The starting design was a nanobody modelled against the TipAS antibiotic-recognition domain-containing protein from Actinomycetes. Its CDR3 lay among the target's helices, with CDR1, CDR2 and part of the framework alongside. All structures and outcomes here were computed, and none was measured.

Target: MSALESFDHEQYRDEVVDQWGQEAWSRGQSWWKNLGELGQKSFLAEGSALRSGYASALSAGHTPDSEPVVELVERHRVWITQAWGGTAPTAEQFRGLADMYVADERFARHYGGPENATFVRDAIHAWTSRTTNS

Starting nanobody: QVQLQESGGGLVQPGGSLRLSCAASGRTISTDDMSWFRQAPGKEREFVAVAYAIGGSTFYADSVQGRFTVSRDDAKNTVYLQMNSLKPEDTAVYYCAISQYYAGPYVVHYWGQGTQVTVSA

Numbering runs sequentially along each chain, without an antibody scheme. The binder's Phe37 and Phe47 rested against target Arg109, while its Tyr52 and Phe59 met the target loop around Gly112. In CDR3, Tyr101 touched target Arg106 and Phe107, and Tyr102 touched target Phe43 and Leu44.

## Candidate 1: Val108Arg

Val108Arg in CDR3 was predicted to be helpful. Valine had only touched target Phe7. Arginine kept that contact and added a hydrogen bond to the backbone of target Ser6, plausibly thanks to its long reach and polar tip. This became the working design.

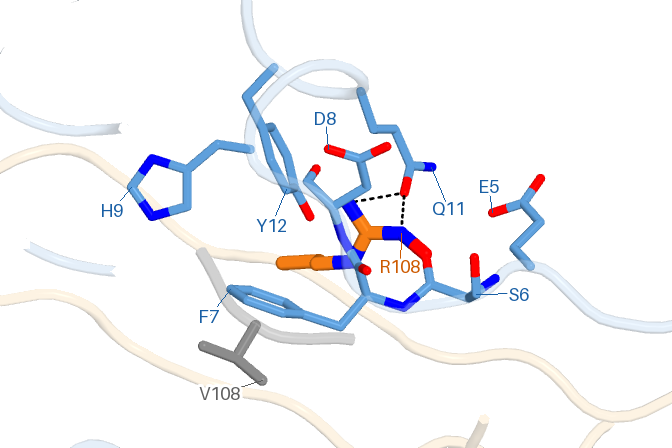
Val108Arg, with the old side chain gray, the new one orange, and target residues including Ser6 and Phe7 blue. Throughout, dashed lines are the polar contacts of just the one model drawn; the text follows the consensus of the predictions, so the two can differ.

## Candidate 2: His109Met

The neighboring substitution, His109Met, was predicted to be very harmful and was dropped. Histidine had merely grazed target Glu5, yet the methionine variant could not be placed reliably. So light a contact does not explain the loss.

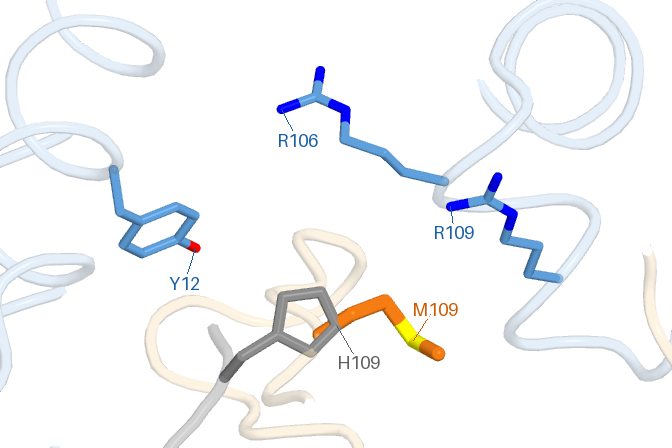
His109Met with target Tyr12, Arg106 and Arg109.

## Candidate 3: Ala103Tyr

Ala103Tyr in CDR3 was predicted to be harmful. Alanine had nestled against target Phe43, Trp79 and Ile80. Tyrosine instead met target Gly28, Trp31 and Ala83, hydrogen bonding to the Gly28 backbone. The ring was probably too large for the original hydrophobic niche, and alanine stayed.

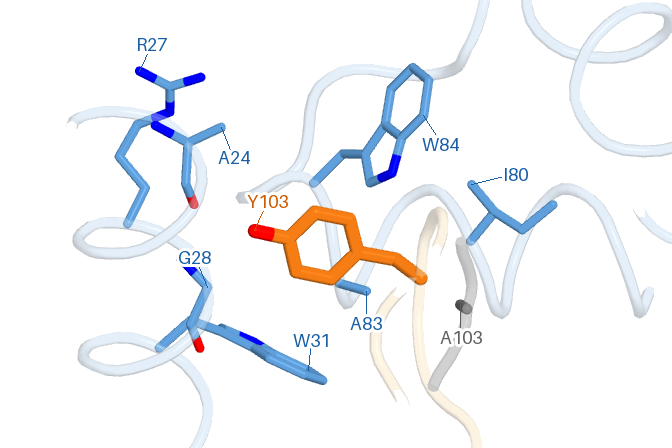
Ala103Tyr among target Gly28, Trp31, Ile80 and Ala83.

## Candidate 4: Tyr101Asn

The prediction for Tyr101Asn in CDR3 was harmless, though no gain. Tyrosine had touched target Arg106, Phe107 and His110 and hydrogen bonded to the Arg106 backbone. In a shifted pose, asparagine lost Arg106 but bonded to His110, perhaps an even trade. The working design kept tyrosine.

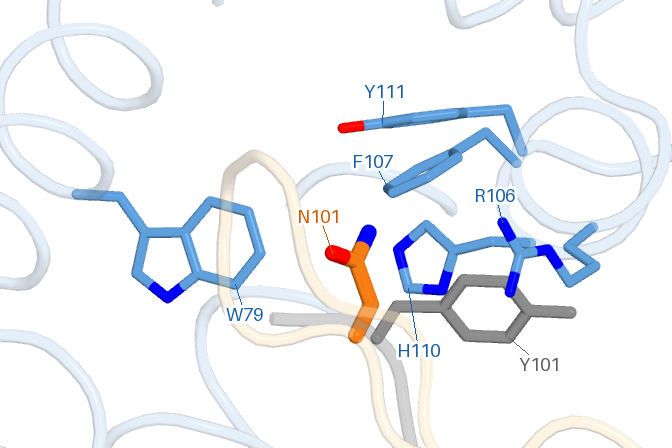
Tyr101Asn beside target Arg106, Phe107 and His110.

## Candidate 5: Tyr52Arg and Arg108Ala

Together, Tyr52Arg in CDR2 and Arg108Ala in CDR3 were predicted to be severely harmful. They removed side chains that had hydrogen bonded to the backbones of target Arg109 and Ser6, respectively, and no dependable pose emerged. Neither could be blamed alone, and both were discarded.

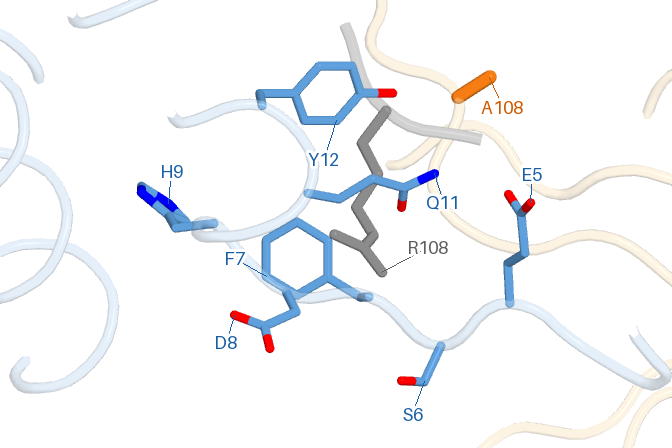
Arg108Ala, overlaid on the earlier pose, near target Ser6 and Phe7.

## Candidate 6: Gly104Ala

Gly104Ala in CDR3 was predicted to be harmless, changing little. Glycine had brushed target Trp84, Leu97, Met100 and Phe107. Alanine settled against Leu97, and its backbone hydrogen bonded to Trp84. There seemed to be room for a methyl group, but it was not carried forward.

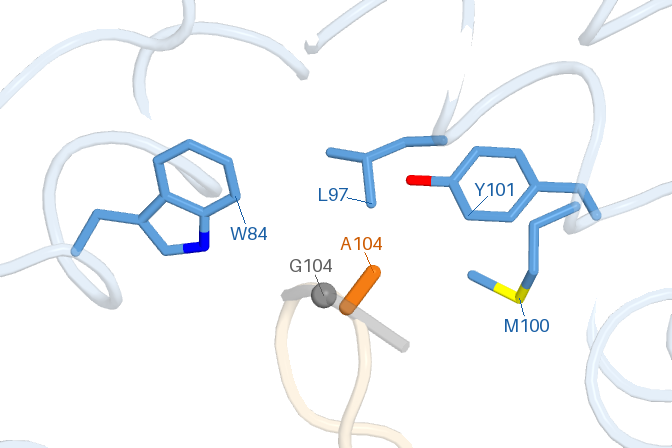
Gly104Ala with target Trp84, Leu97 and Met100.

## Candidate 7: Tyr101Trp

Tyr101Trp was predicted to be harmful and was set aside. Tryptophan kept tyrosine's neighbors but traded the hydrogen bond to target Arg106 for one to target His110. Asparagine had made that trade without penalty, so bulk may have been the problem.

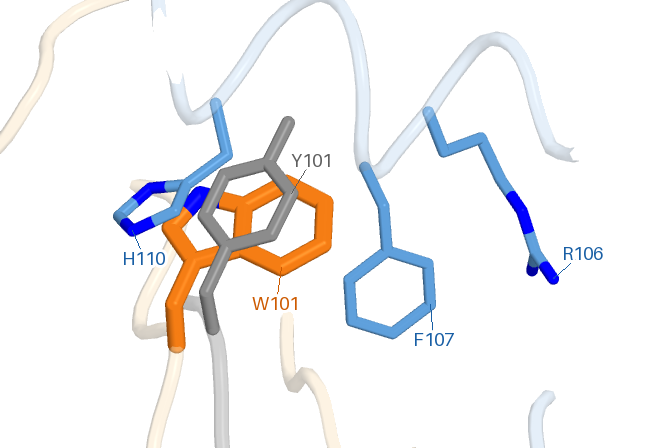
Tyr101Trp beside target Arg106, Phe107 and His110.

## Candidate 8: Val107Lys

For Val107Lys in CDR3, the predicted effect was very harmful. Valine had leaned on target Arg106 and Phe107, its backbone hydrogen bonded to target Tyr12. Lysine left the pose uncertain, possibly because it put a positive charge beside an arginine and a hydrophobic ring. Valine stayed.

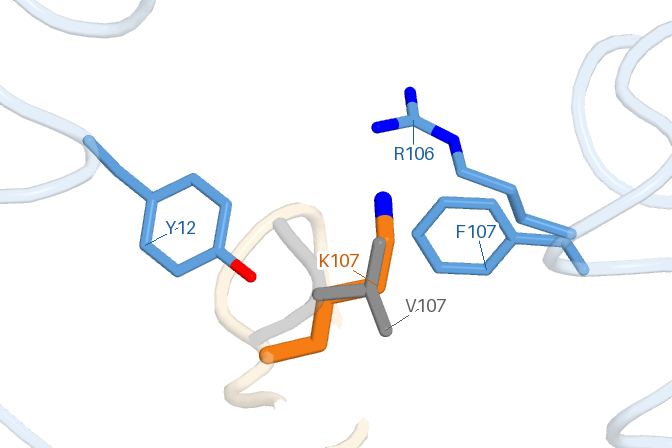
Val107Lys, overlaid on the earlier pose, with target Tyr12, Arg106 and Phe107.

## Candidate 9: Tyr52Ser

Tyr52Ser was predicted to be highly harmful. Tyrosine had spanned target Arg51, Arg109, His110 and Gly112, whereas serine scarcely reached Arg51 and lost the hydrogen bond to the Arg109 backbone. Despite its hydroxyl, serine was apparently too short, and it was rejected.

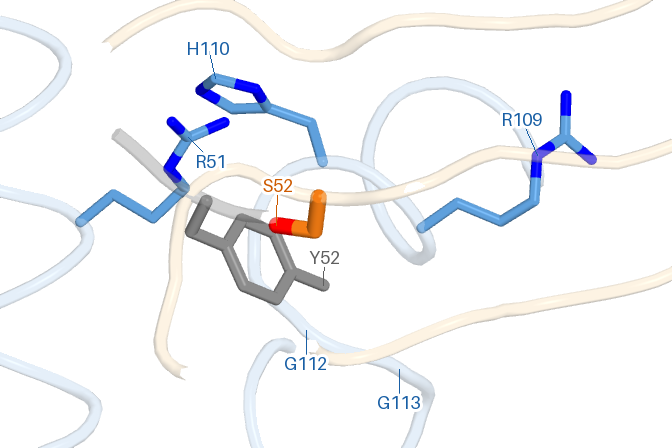
Tyr52Ser among target Arg51, Arg109, His110 and Gly112.

## Candidate 10: Tyr106Ala

Tyr106Ala in CDR3 was predicted to be helpful and joined Arg108 in the working design. Tyrosine had rested on target Val16, while alanine sat against target Tyr12 and Glu15. Nearby, binder Tyr102 gained contacts with target Tyr12 and Leu44, and the backbone of binder Pro105 hydrogen bonded to target Arg106. Although some other contacts were lost, removing the ring may have let the loop settle better.

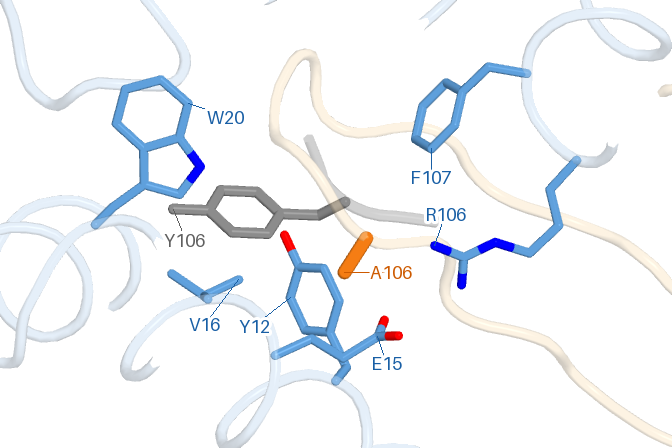
Tyr106Ala with target Tyr12, Glu15 and Val16.

## Candidate 11: Arg108Gly

Arg108Gly was predicted to be very harmful. By now, arginine was hydrogen bonding to target His9 and lying against target Tyr12. Glycine only skimmed target Trp32, the pose moved, and binder Tyr101 lost its bond to target Arg106. Arginine, which probably anchored the loop, was retained.

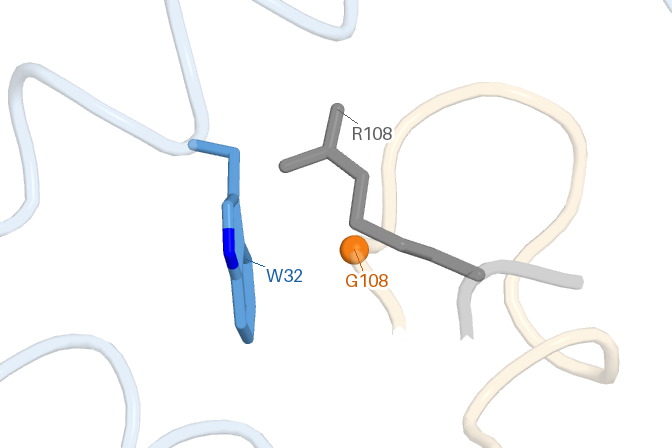
Arg108Gly near target Trp32, with the old binder overlaid on the new pose.

## Candidate 12: Phe59Val

In CDR2, Phe59Val was predicted to be severely harmful and was not kept. The ring had covered target Arg109, Gly112, Gly113 and Pro114, and with valine no reliable placement was found. Glycines expose their backbone to a flat ring, a fit that a short, branched side chain probably could not reproduce.

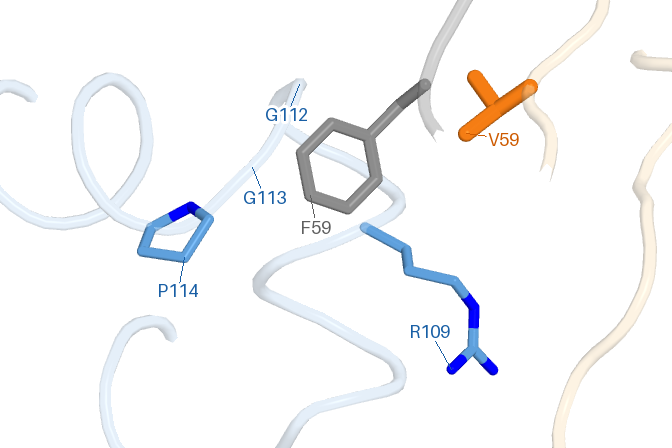
Phe59Val beside target Arg109, Gly112, Gly113 and Pro114.

## Candidate 13: Tyr52Arg and Tyr102Phe

Pairing Tyr52Arg with Tyr102Phe was predicted to be very harmful, and neither was adopted. Binder Tyr52 had touched target Arg51 and bonded to the Arg109 backbone, while binder Tyr102 had met target Tyr12, Trp32 and Leu44. The variant had no trustworthy pose. Repulsion from the target's arginines would fit both Tyr52Arg candidates, but that substitution was never tested alone.

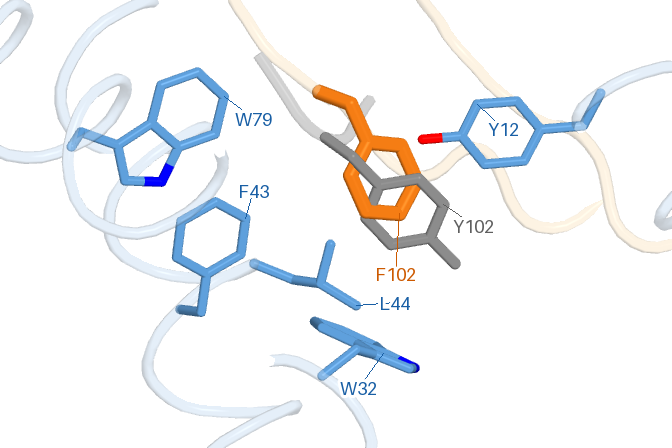
Tyr102Phe, overlaid on the earlier pose, with target Tyr12, Trp32 and Leu44.

## Candidate 14: Tyr52His and Phe59Tyr

Tyr52His with Phe59Tyr was predicted to be helpful, and both entered the working design. Histidine preserved the contact with target Arg51 and the hydrogen bond to the target Arg109 backbone, adding another to the backbone of target His110. Binder Tyr59 covered the same residues as phenylalanine had. Farther away, binder Thr28 and Thr31 gained hydrogen bonds to target Lys41, though binder Arg27 came near that like charge. The benefit could not be assigned to either substitution alone.

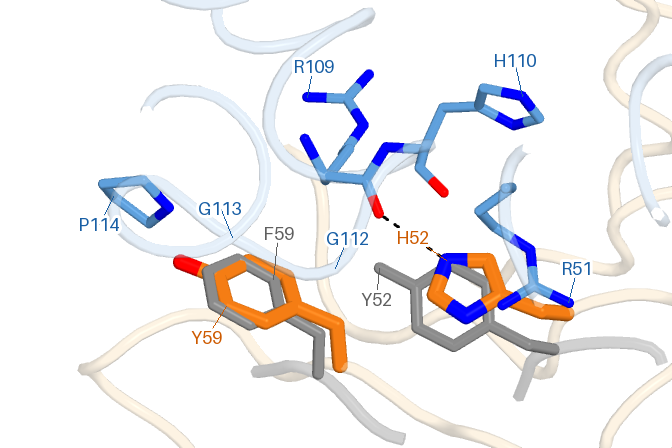
Tyr52His and Phe59Tyr with target Arg51, Arg109, His110 and Pro114.

## Candidate 15: Tyr102Leu

Tyr102Leu in CDR3 was predicted to be helpful and was kept. Like tyrosine, leucine lay against target Tyr12 and Trp32. Binder Pro105 gained contact with target Val16 and switched its backbone hydrogen bond from target Arg106 to Gln19. A smaller hydrophobic side chain may have fitted the aromatic pair more comfortably.

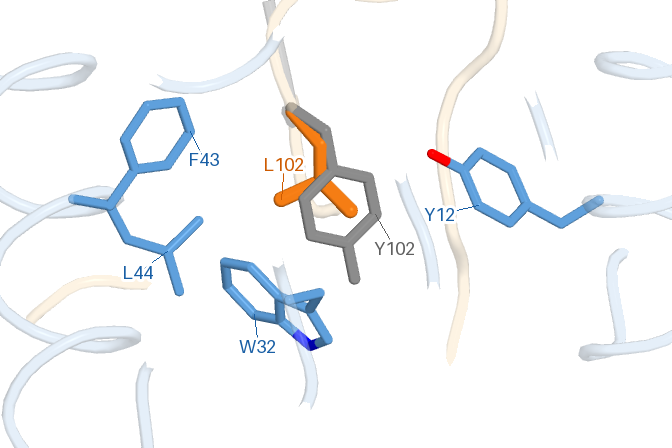
Tyr102Leu among target Tyr12, Trp32, Phe43 and Leu44.

## What the predictions favor

The best design combined Tyr52His, Phe59Tyr, Tyr102Leu, Tyr106Ala and Val108Arg. It was predicted to be far better than the start, with a confidently modelled interface.

Final nanobody: QVQLQESGGGLVQPGGSLRLSCAASGRTISTDDMSWFRQAPGKEREFVAVAHAIGGSTYYADSVQGRFTVSRDDAKNTVYLQMNSLKPEDTAVYYCAISQYLAGPAVRHYWGQGTQVTVSA

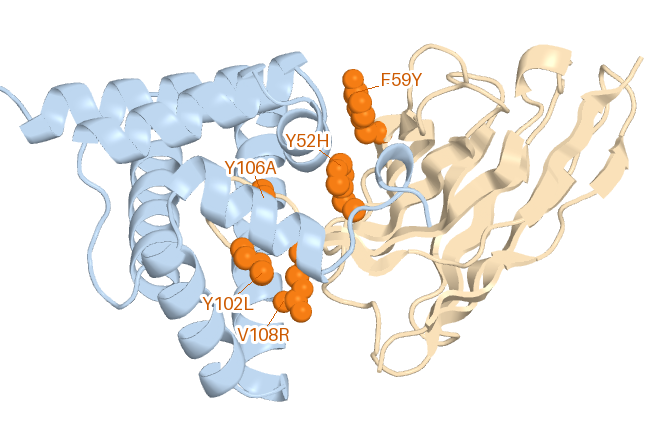
The whole final complex, with the target pale blue, the binder pale orange and the changed side chains as orange spheres.

In CDR2, the predictions favor rings against the target stretch from Arg109 to Pro114: one that can hydrogen bond at binder position 52, and a broad aromatic at 59. Framework Phe37 and Phe47 also met target Arg109, but were never varied.

In CDR3, they favor small side chains at 103, 104 and 106, medium hydrophobic ones at 102 and 107, and arginine at 108 reaching toward the target's N-terminal end. Binder position 101 accepted tyrosine or asparagine, and binder His109 seemed worth keeping, for unclear reasons.

They argue against cutting binder positions 52, 59 or 108 down to small residues, adding bulk at 101 or 103, and placing positive charge beside the target's arginines from position 107 and, less certainly, 52.